# Substitutions in a minibinder designed against a DUF6978 family protein

The target, a DUF6978 family protein from Actinomycetes: MLEQWQARDLLRMPKIYSRDALVDLSAGVDDDLAIESEDGAEFFLLDVWRSRRSSRKARFQLRYRRGIVLARLCTSIPHTNPDGEHIGAPHLHLFREGYEAKWAEGLAPFPTHRAALEDFCKRINLPTPDIQGGVV

The starting design, a 65-residue minibinder: MYDEVLRFLRRYRRRYYVSDEEEDLMEDFWDMIEEKFQNLSPEEFEKEVERRLRELLKELKRLRQ

Computed backbone of the complex, before any changes:
Amino acid sequence: MLEQWQARDLLRMPKIYSRDALVDLSAGVDDDLAIESEDGAEFFLLDVWRSRRSSRKARFQLRYRRGIVLARLCTSIPHTNPDGEHIGAPHLHLFREGYEAKWAEGLAPFPTHRAALEDFCKRINLPTPDIQGGVV
Amino acid sequence: MYDEVLRFLRRYRRRYYVSDEEEDLMEDFWDMIEEKFQNLSPEEFEKEVERRLRELLKELKRLRQ
Repeated sequence: MLEQWQARDLLRMPKIYSRDALVDLSAGVDDDLAIESEDGAEFFLLDVWRSRRSSRKARFQLRYRRGIVLARLCTSIPHTNPDGEHIGAPHLHLFREGYEAKWAEGLAPFPTHRAALEDFCKRINLPTPDIQGGVV
Repeated sequence: MYDEVLRFLRRYRRRYYVSDEEEDLMEDFWDMIEEKFQNLSPEEFEKEVERRLRELLKELKRLRQ
């Protein structure tokens, strides 16, 4: 299983896209992009989802080796942590050993989905992709 | 399990012209999984996801008839 120090290193390491990186942040997008560490030794997926039904609802997440969620940014759905604390939205889930990605911390509001995705990419040490849309 | 369910939903959206009603069911399912994730052990979570996925598949099939 993944230990906390390993998850921290994976989050901090420099990352690149495996191929051309274009994200269409239109309502209803549900896609992933292949990511690898700069040295090519580690592989990730960046998941990008925007609700077709609710314009403010989006999720961006980083997964390691297809299964382990290292981080997830949720823009509008409120969250309650395992200790019962209400976090609200937007918030950022981070991997915590023994808890997977169940723990989240609150974030300041974002003016657009583009801004939220840009912030998420910065937090996971990944260059911002080319982004179409997401201005709302 | 997580990756497999996520890939299934993506393939479903790409393959079909998904109605608003179908999209409602899929979004509610995923929201439930994310919230249930924090209240269950890994083993209990997997069993609950499998059960709920079967229910979702039945409803999606019914809506397409």

The site spanned several target strands and their neighboring loops. An acidic patch of Asp30, Asp31, Asp32 and Asp47 faced the binder's first helix, while Trp49 and the basic Arg52, Arg53, Lys57, Arg59 and Arg72 faced its second. Target histidines 79, 91 and 93 lay toward one end.

All structures and binding outcomes here were predicted, and none was measured. Each mutant was made from, and compared with, the best design up to that point, called the template.

## 1. W30H and L53F

Binder Trp30, in helix 2, only grazed target Arg59, and binder Leu53, in helix 3, made no lasting contact with the target. The mutant was a better predicted binder and became the template. His30 lay against target Trp49 and Arg59 and hydrogen-bonded to the arginine, while Phe53 stayed out of the interface. The smaller, polar ring may have fitted better, though the two substitutions cannot be separated.

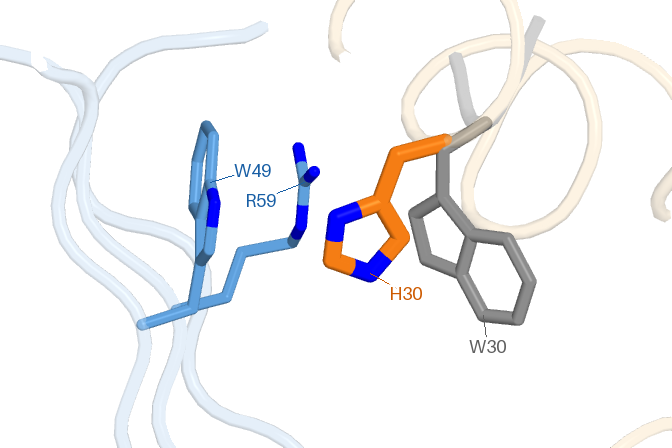
W30H beside target Trp49 and Arg59, with the old side chain in gray, the new one in orange and target residues in blue. Only one of the repeated predictions is pictured each time, with dashes for its possible hydrogen bonds; some don't hold up in repeat predictions, and the text doesn't count them.

## 2. Y2F and E27Q

Binder Tyr2, in helix 1, hydrogen-bonded to target Gln61 and touched Val69. Binder Glu27, in helix 2, lay along target Trp49, Ser51 and Arg53, hydrogen-bonding to Ser51 and the Arg52 backbone. Together the substitutions gave a far poorer predicted binder, which could not be placed reliably. Losing either the tyrosine hydroxyl or the negative charge beside a basic loop could have been responsible.

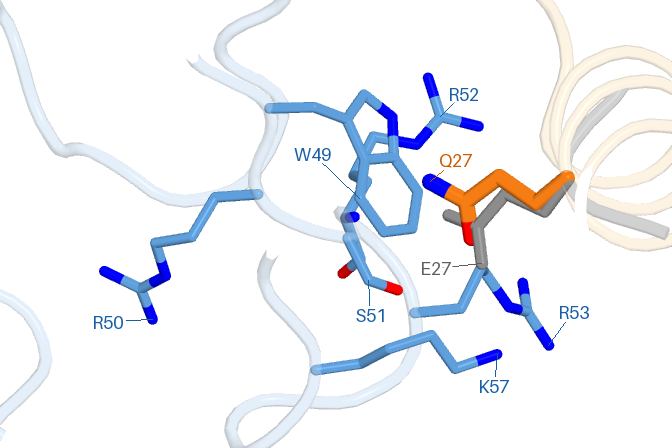
E27Q superposed on the template's pose, near target Trp49, Ser51, Arg52 and Arg53.

## 3. E23Y

Glu23, in the binder's second helix, rested against target Arg52. This mutant was a far poorer predicted binder, with no trustworthy docking arrangement. A bulky, neutral ring was probably a bad exchange for a carboxylate next to the target's arginines.

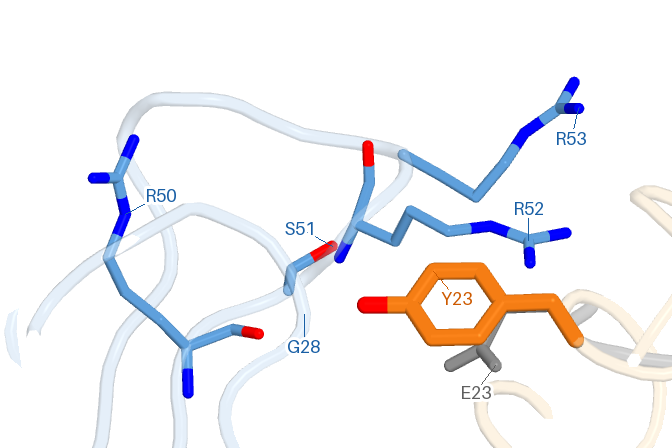
E23Y overlaid on the template's pose, beside target Arg52 and Arg53.

## 4. R7L and E35N

Binder Arg7, in helix 1, sat near the like charge of target Arg66. Binder Glu35, in helix 2, touched target Ile77 and hydrogen-bonded to His79, His91 and His93. The mutant was a comparable predicted binder, and the template was kept. Leu7 just brushed Arg66, and Asn35 held on to Ile77 but lost the histidine bonds. Relief of repulsion may have offset that loss, or neither change mattered much.

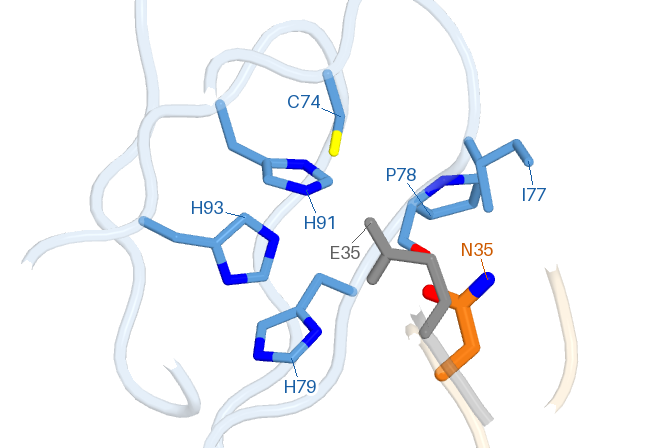
E35N with target Ile77, His79, His91 and His93.

## 5. R13Y and E27D

Binder Arg13, in helix 1, formed a salt bridge with target Asp30, and binder Glu27 lay along the target's Trp49 to Arg53 stretch. The result was a poorer predicted binder. Tyr13 still touched Asp30 but could not pair with its charge, and Asp27 contacted only Ser51. The backbone of binder Val18 and Ser19 also let go of target Arg52. The missing salt bridge or the shorter acid might explain the decline.

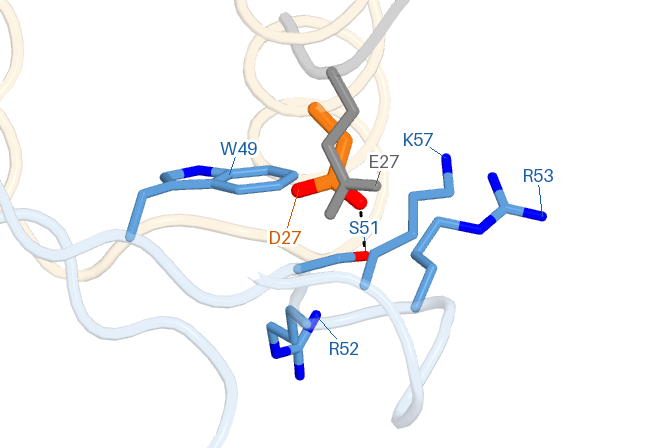
E27D among target Trp49, Ser51, Arg52 and Arg53.

## 6. S19Y and E27T

Ser19, in the binder's first loop, hydrogen-bonded through its backbone to target Arg52, whose own backbone was bonded by binder Glu27. A far poorer predicted binder resulted, and its position on the target was uncertain. Threonine removed the charge at 27 and is unfavorable in helices, but a large ring at 19 could also have disturbed the loop.

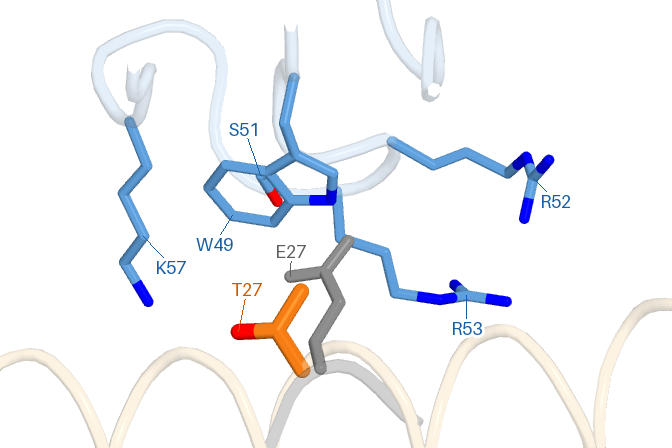
E27T with target Trp49, Ser51, Arg52 and Arg53.

## 7. E23S and H30V

Both substitutions fell in helix 2, where binder Glu23 touched target Arg52 and binder His30 met target Trp49 and Arg59. The mutant proved a far poorer predicted binder and had no dependable binding mode. Serine gave up charge and reach, and valine's side chain could not hydrogen-bond to Arg59, so either may have loosened the helix from the target.

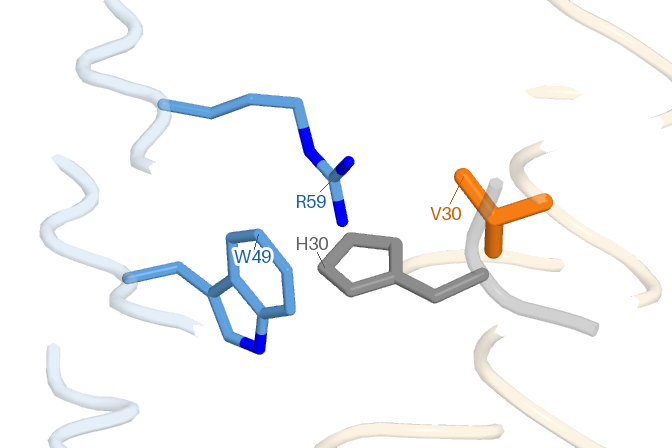
H30V beside target Trp49 and Arg59.

## 8. R10T

Binder Arg10 reached from helix 1 into the target's acidic patch, forming salt bridges with Asp30, Asp32 and Asp47 and a hydrogen bond to the Asp31 backbone. This substitution alone made a far poorer predicted binder, for which no convincing complex emerged. A short, neutral threonine presumably could not engage those carboxylates, a loss outweighing any relief from the nearby positive charge of target Arg63.

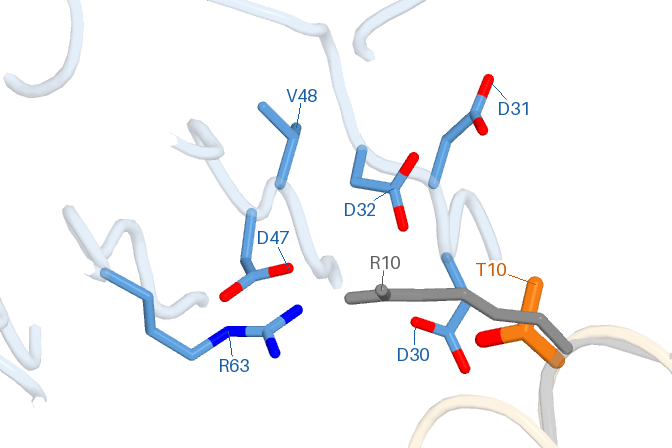
R10T placed on the template's pose, with target Asp30, Asp31, Asp32, Asp47 and Arg63.

## 9. D3L

Near the start of helix 1, binder Asp3 made salt bridges with target Arg63 and Arg66. With leucine there, the design was a far poorer predicted binder and could not be docked with confidence. The paired arginines apparently needed an opposite charge, which a hydrocarbon side chain could not supply.

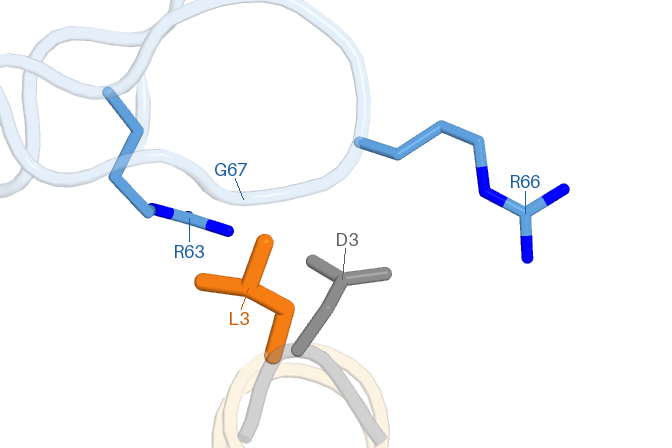
D3L next to target Arg63 and Arg66.

## 10. R10Q and E27M

These substitutions replaced binder Arg10, at the target's aspartate cluster, and binder Glu27, at target Trp49 and the following loop. The mutant was a far poorer predicted binder, lacking a well-defined placement. Both new side chains were fairly long but neutral. This fitted a need for charge at position 10, although Met27 may have contributed.

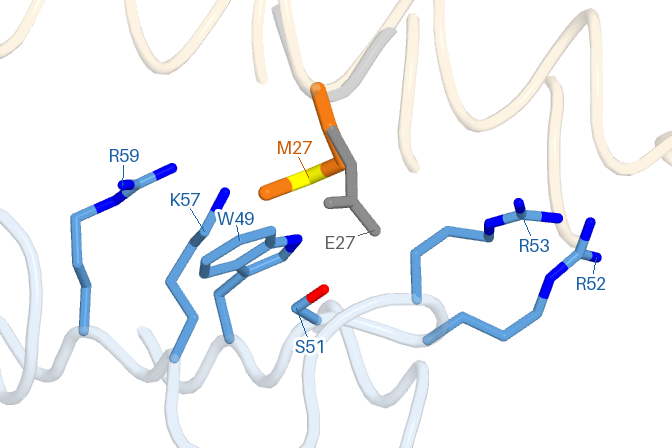
E27M superposed on the template's pose, near target Trp49, Ser51, Arg52 and Arg53.

## 11. Q38E

Binder Gln38, in the loop after helix 2, leaned against target Lys102. The substitution yielded a better predicted binder, which took over as the template. Glu38 formed a salt bridge with target Arg72 and hydrogen-bonded to His79 and His93. Since glutamate and glutamine are nearly the same shape, the added charge probably drove the gain, even as binder Arg10 lost some contact with the acidic patch.

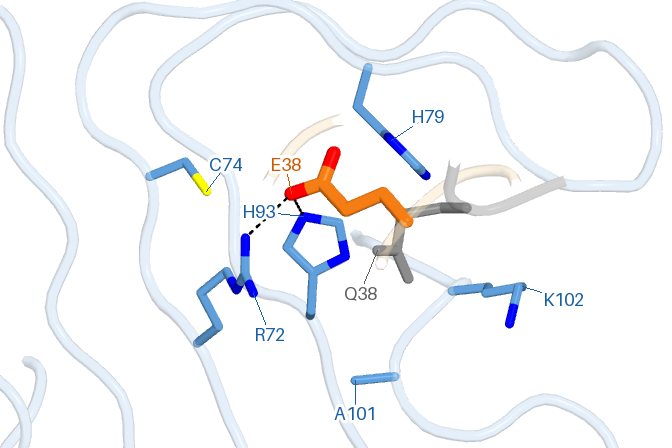
Q38E with target Arg72, His79, His93 and Lys102.

## 12. E34H

Binder Glu34, in helix 2, touched target Arg59 and formed a salt bridge with Arg72. The mutant was a better predicted binder and became the next template. His34 gave up the salt bridge and lay against both arginines, while binder His30 gained contact with Arg59. A flat imidazole can nestle against arginine side chains, and with Glu38 now nearby, an acid at 34 may have been dispensable.

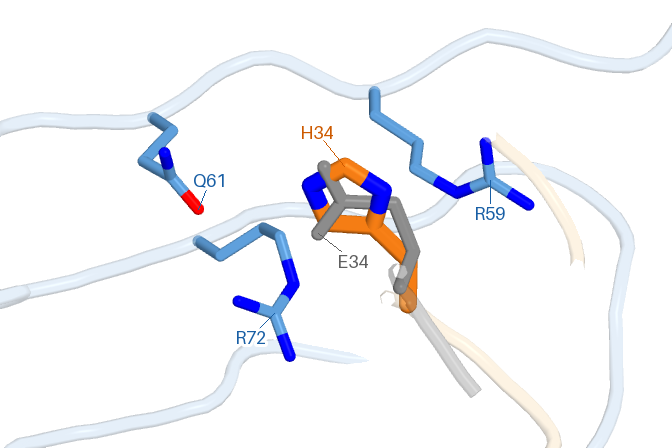
E34H with target Arg59, Gln61 and Arg72.

## 13. Y17R and E27D

Binder Tyr17, in the first loop, had no persistent target contact. Binder Glu27 retained its contacts from target Trp49 to Arg53, now including a salt bridge with Arg53. The pair made a better predicted binder, and both were carried forward. Arg17 also stayed clear of the target, while Asp27 touched Trp49 and hydrogen-bonded to Ser51. Binder Leu6 gained contact with target Arg63, and binder Arg13 traded its Asp30 salt bridge for a bond to the target's Gly28 backbone.

The contacts did not clearly explain the gain. E27D had also appeared in mutant 5, with another partner and template, so aspartate was evidently acceptable in some settings but could not be given the credit.

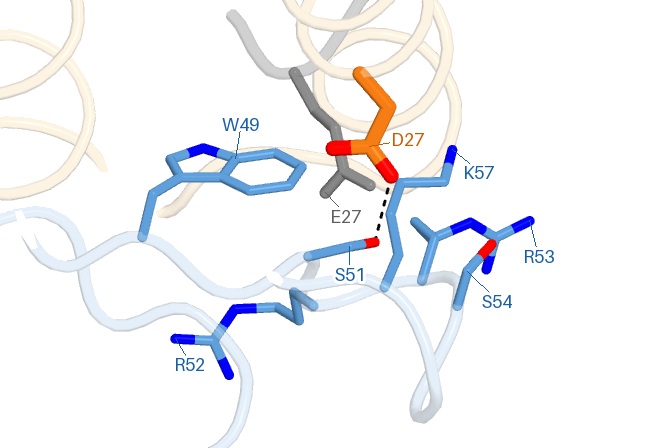
E27D beside target Trp49, Ser51, Arg52 and Arg53.

## 14. L56A

Leu56, in the binder's third helix, did not regularly touch the target. The alanine mutant was a poorer predicted binder. Ala56 was likewise outside the interface, yet contacts vanished between binder Leu6 and target Arg63, and between binder Glu38 and target Asn81. Trimming the leucine may have weakened the internal packing that positioned the other helices.

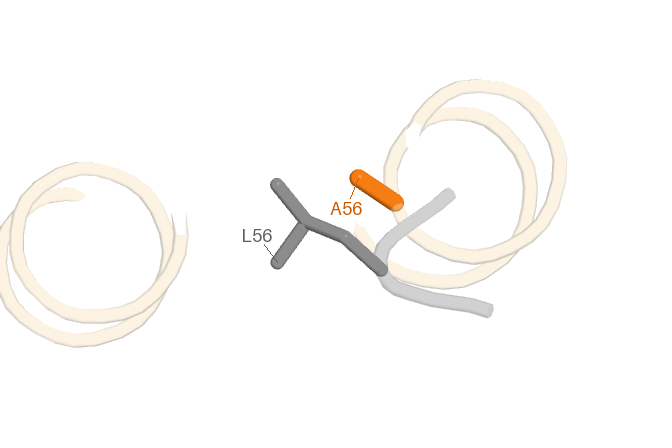
L56A, with no target residue near enough to be drawn.

## 15. E23V

In this template, binder Glu23 lay against target Arg52 and Arg53 and formed a salt bridge with Arg52. Valine made the design a far poorer predicted binder. Val23 touched only Arg52, and although binder Asp20 picked up a salt bridge to that arginine, helix 1 lost contacts with target Arg63 and Val69. As with tyrosine and serine here, the missing carboxylate was a plausible cause.

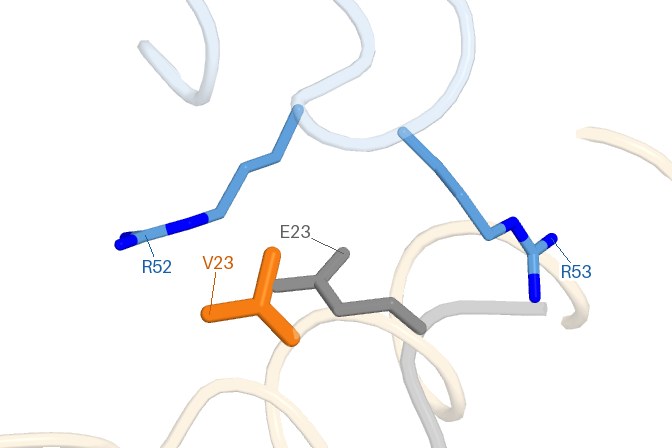
E23V beside target Arg52 and Arg53.

## 16. I33V and F37H

Binder Ile33, in helix 2, had no stable target contact, and binder Phe37, in the following loop, skimmed target Lys102. As a predicted binder the mutant was about level with the template, which was retained. Val33 stayed off the target, while His37 touched target Val69 and hydrogen-bonded to Arg72. Losses elsewhere, including binder Leu6's contact with target Arg63, may have balanced these gains.

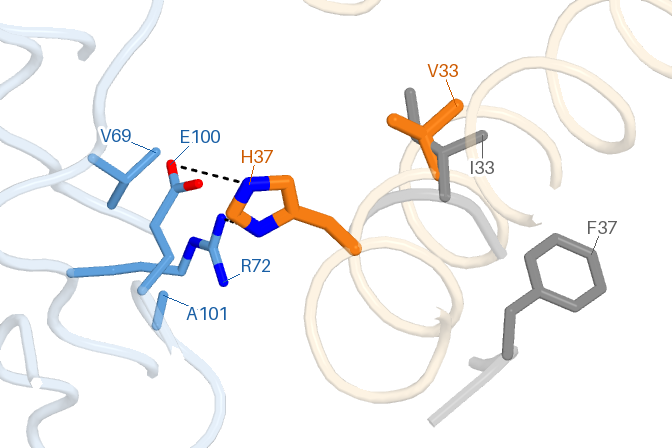
F37H and I33V, with the old binder overlaid on the new pose, near target Val69 and Arg72.

## What the target wants from a binder

The best design was mutant 13, carrying Y17R, E27D, W30H, E34H, Q38E and L53F. It was a far better predicted binder than the starting design, with a confidently modelled interface.

Its sequence: MYDEVLRFLRRYRRRYRVSDEEEDLMDDFHDMIHEKFENLSPEEFEKEVERRFRELLKELKRLRQ

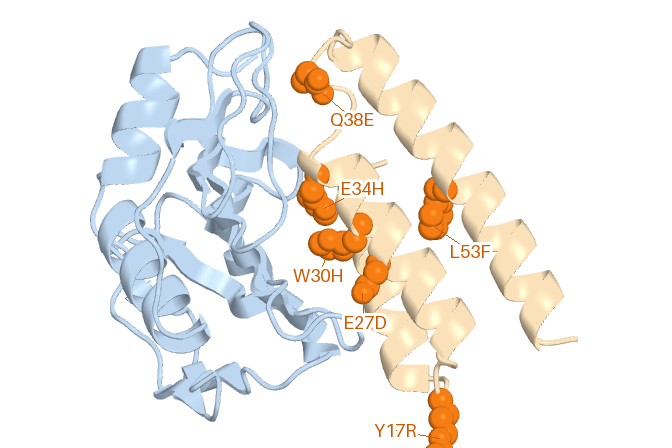
The final complex, with the target in pale blue, the binder in pale orange and side chains that differ from the start as orange spheres.

The predictions favored charges matched to each part of the site: binder Arg10 against the target's aspartate cluster, Asp3 against target Arg63 and Arg66, and Glu23 against target Arg52 and Arg53. They also favored glutamate at binder position 38, although its partners shifted, ending as target Asn81 and Pro82. Histidine at 34 suited target Arg59 and Arg72.

Evidence from paired substitutions was less direct, but pointed to histidine at 30 beside target Trp49 and Arg59, an acid at 27 to hydrogen-bond with target Ser51, and keeping Tyr2 by target Gln61. The predictions argued against neutral replacements at binder positions 3, 10, 23 and probably 27, and against shrinking Leu56, even though it lay outside the interface.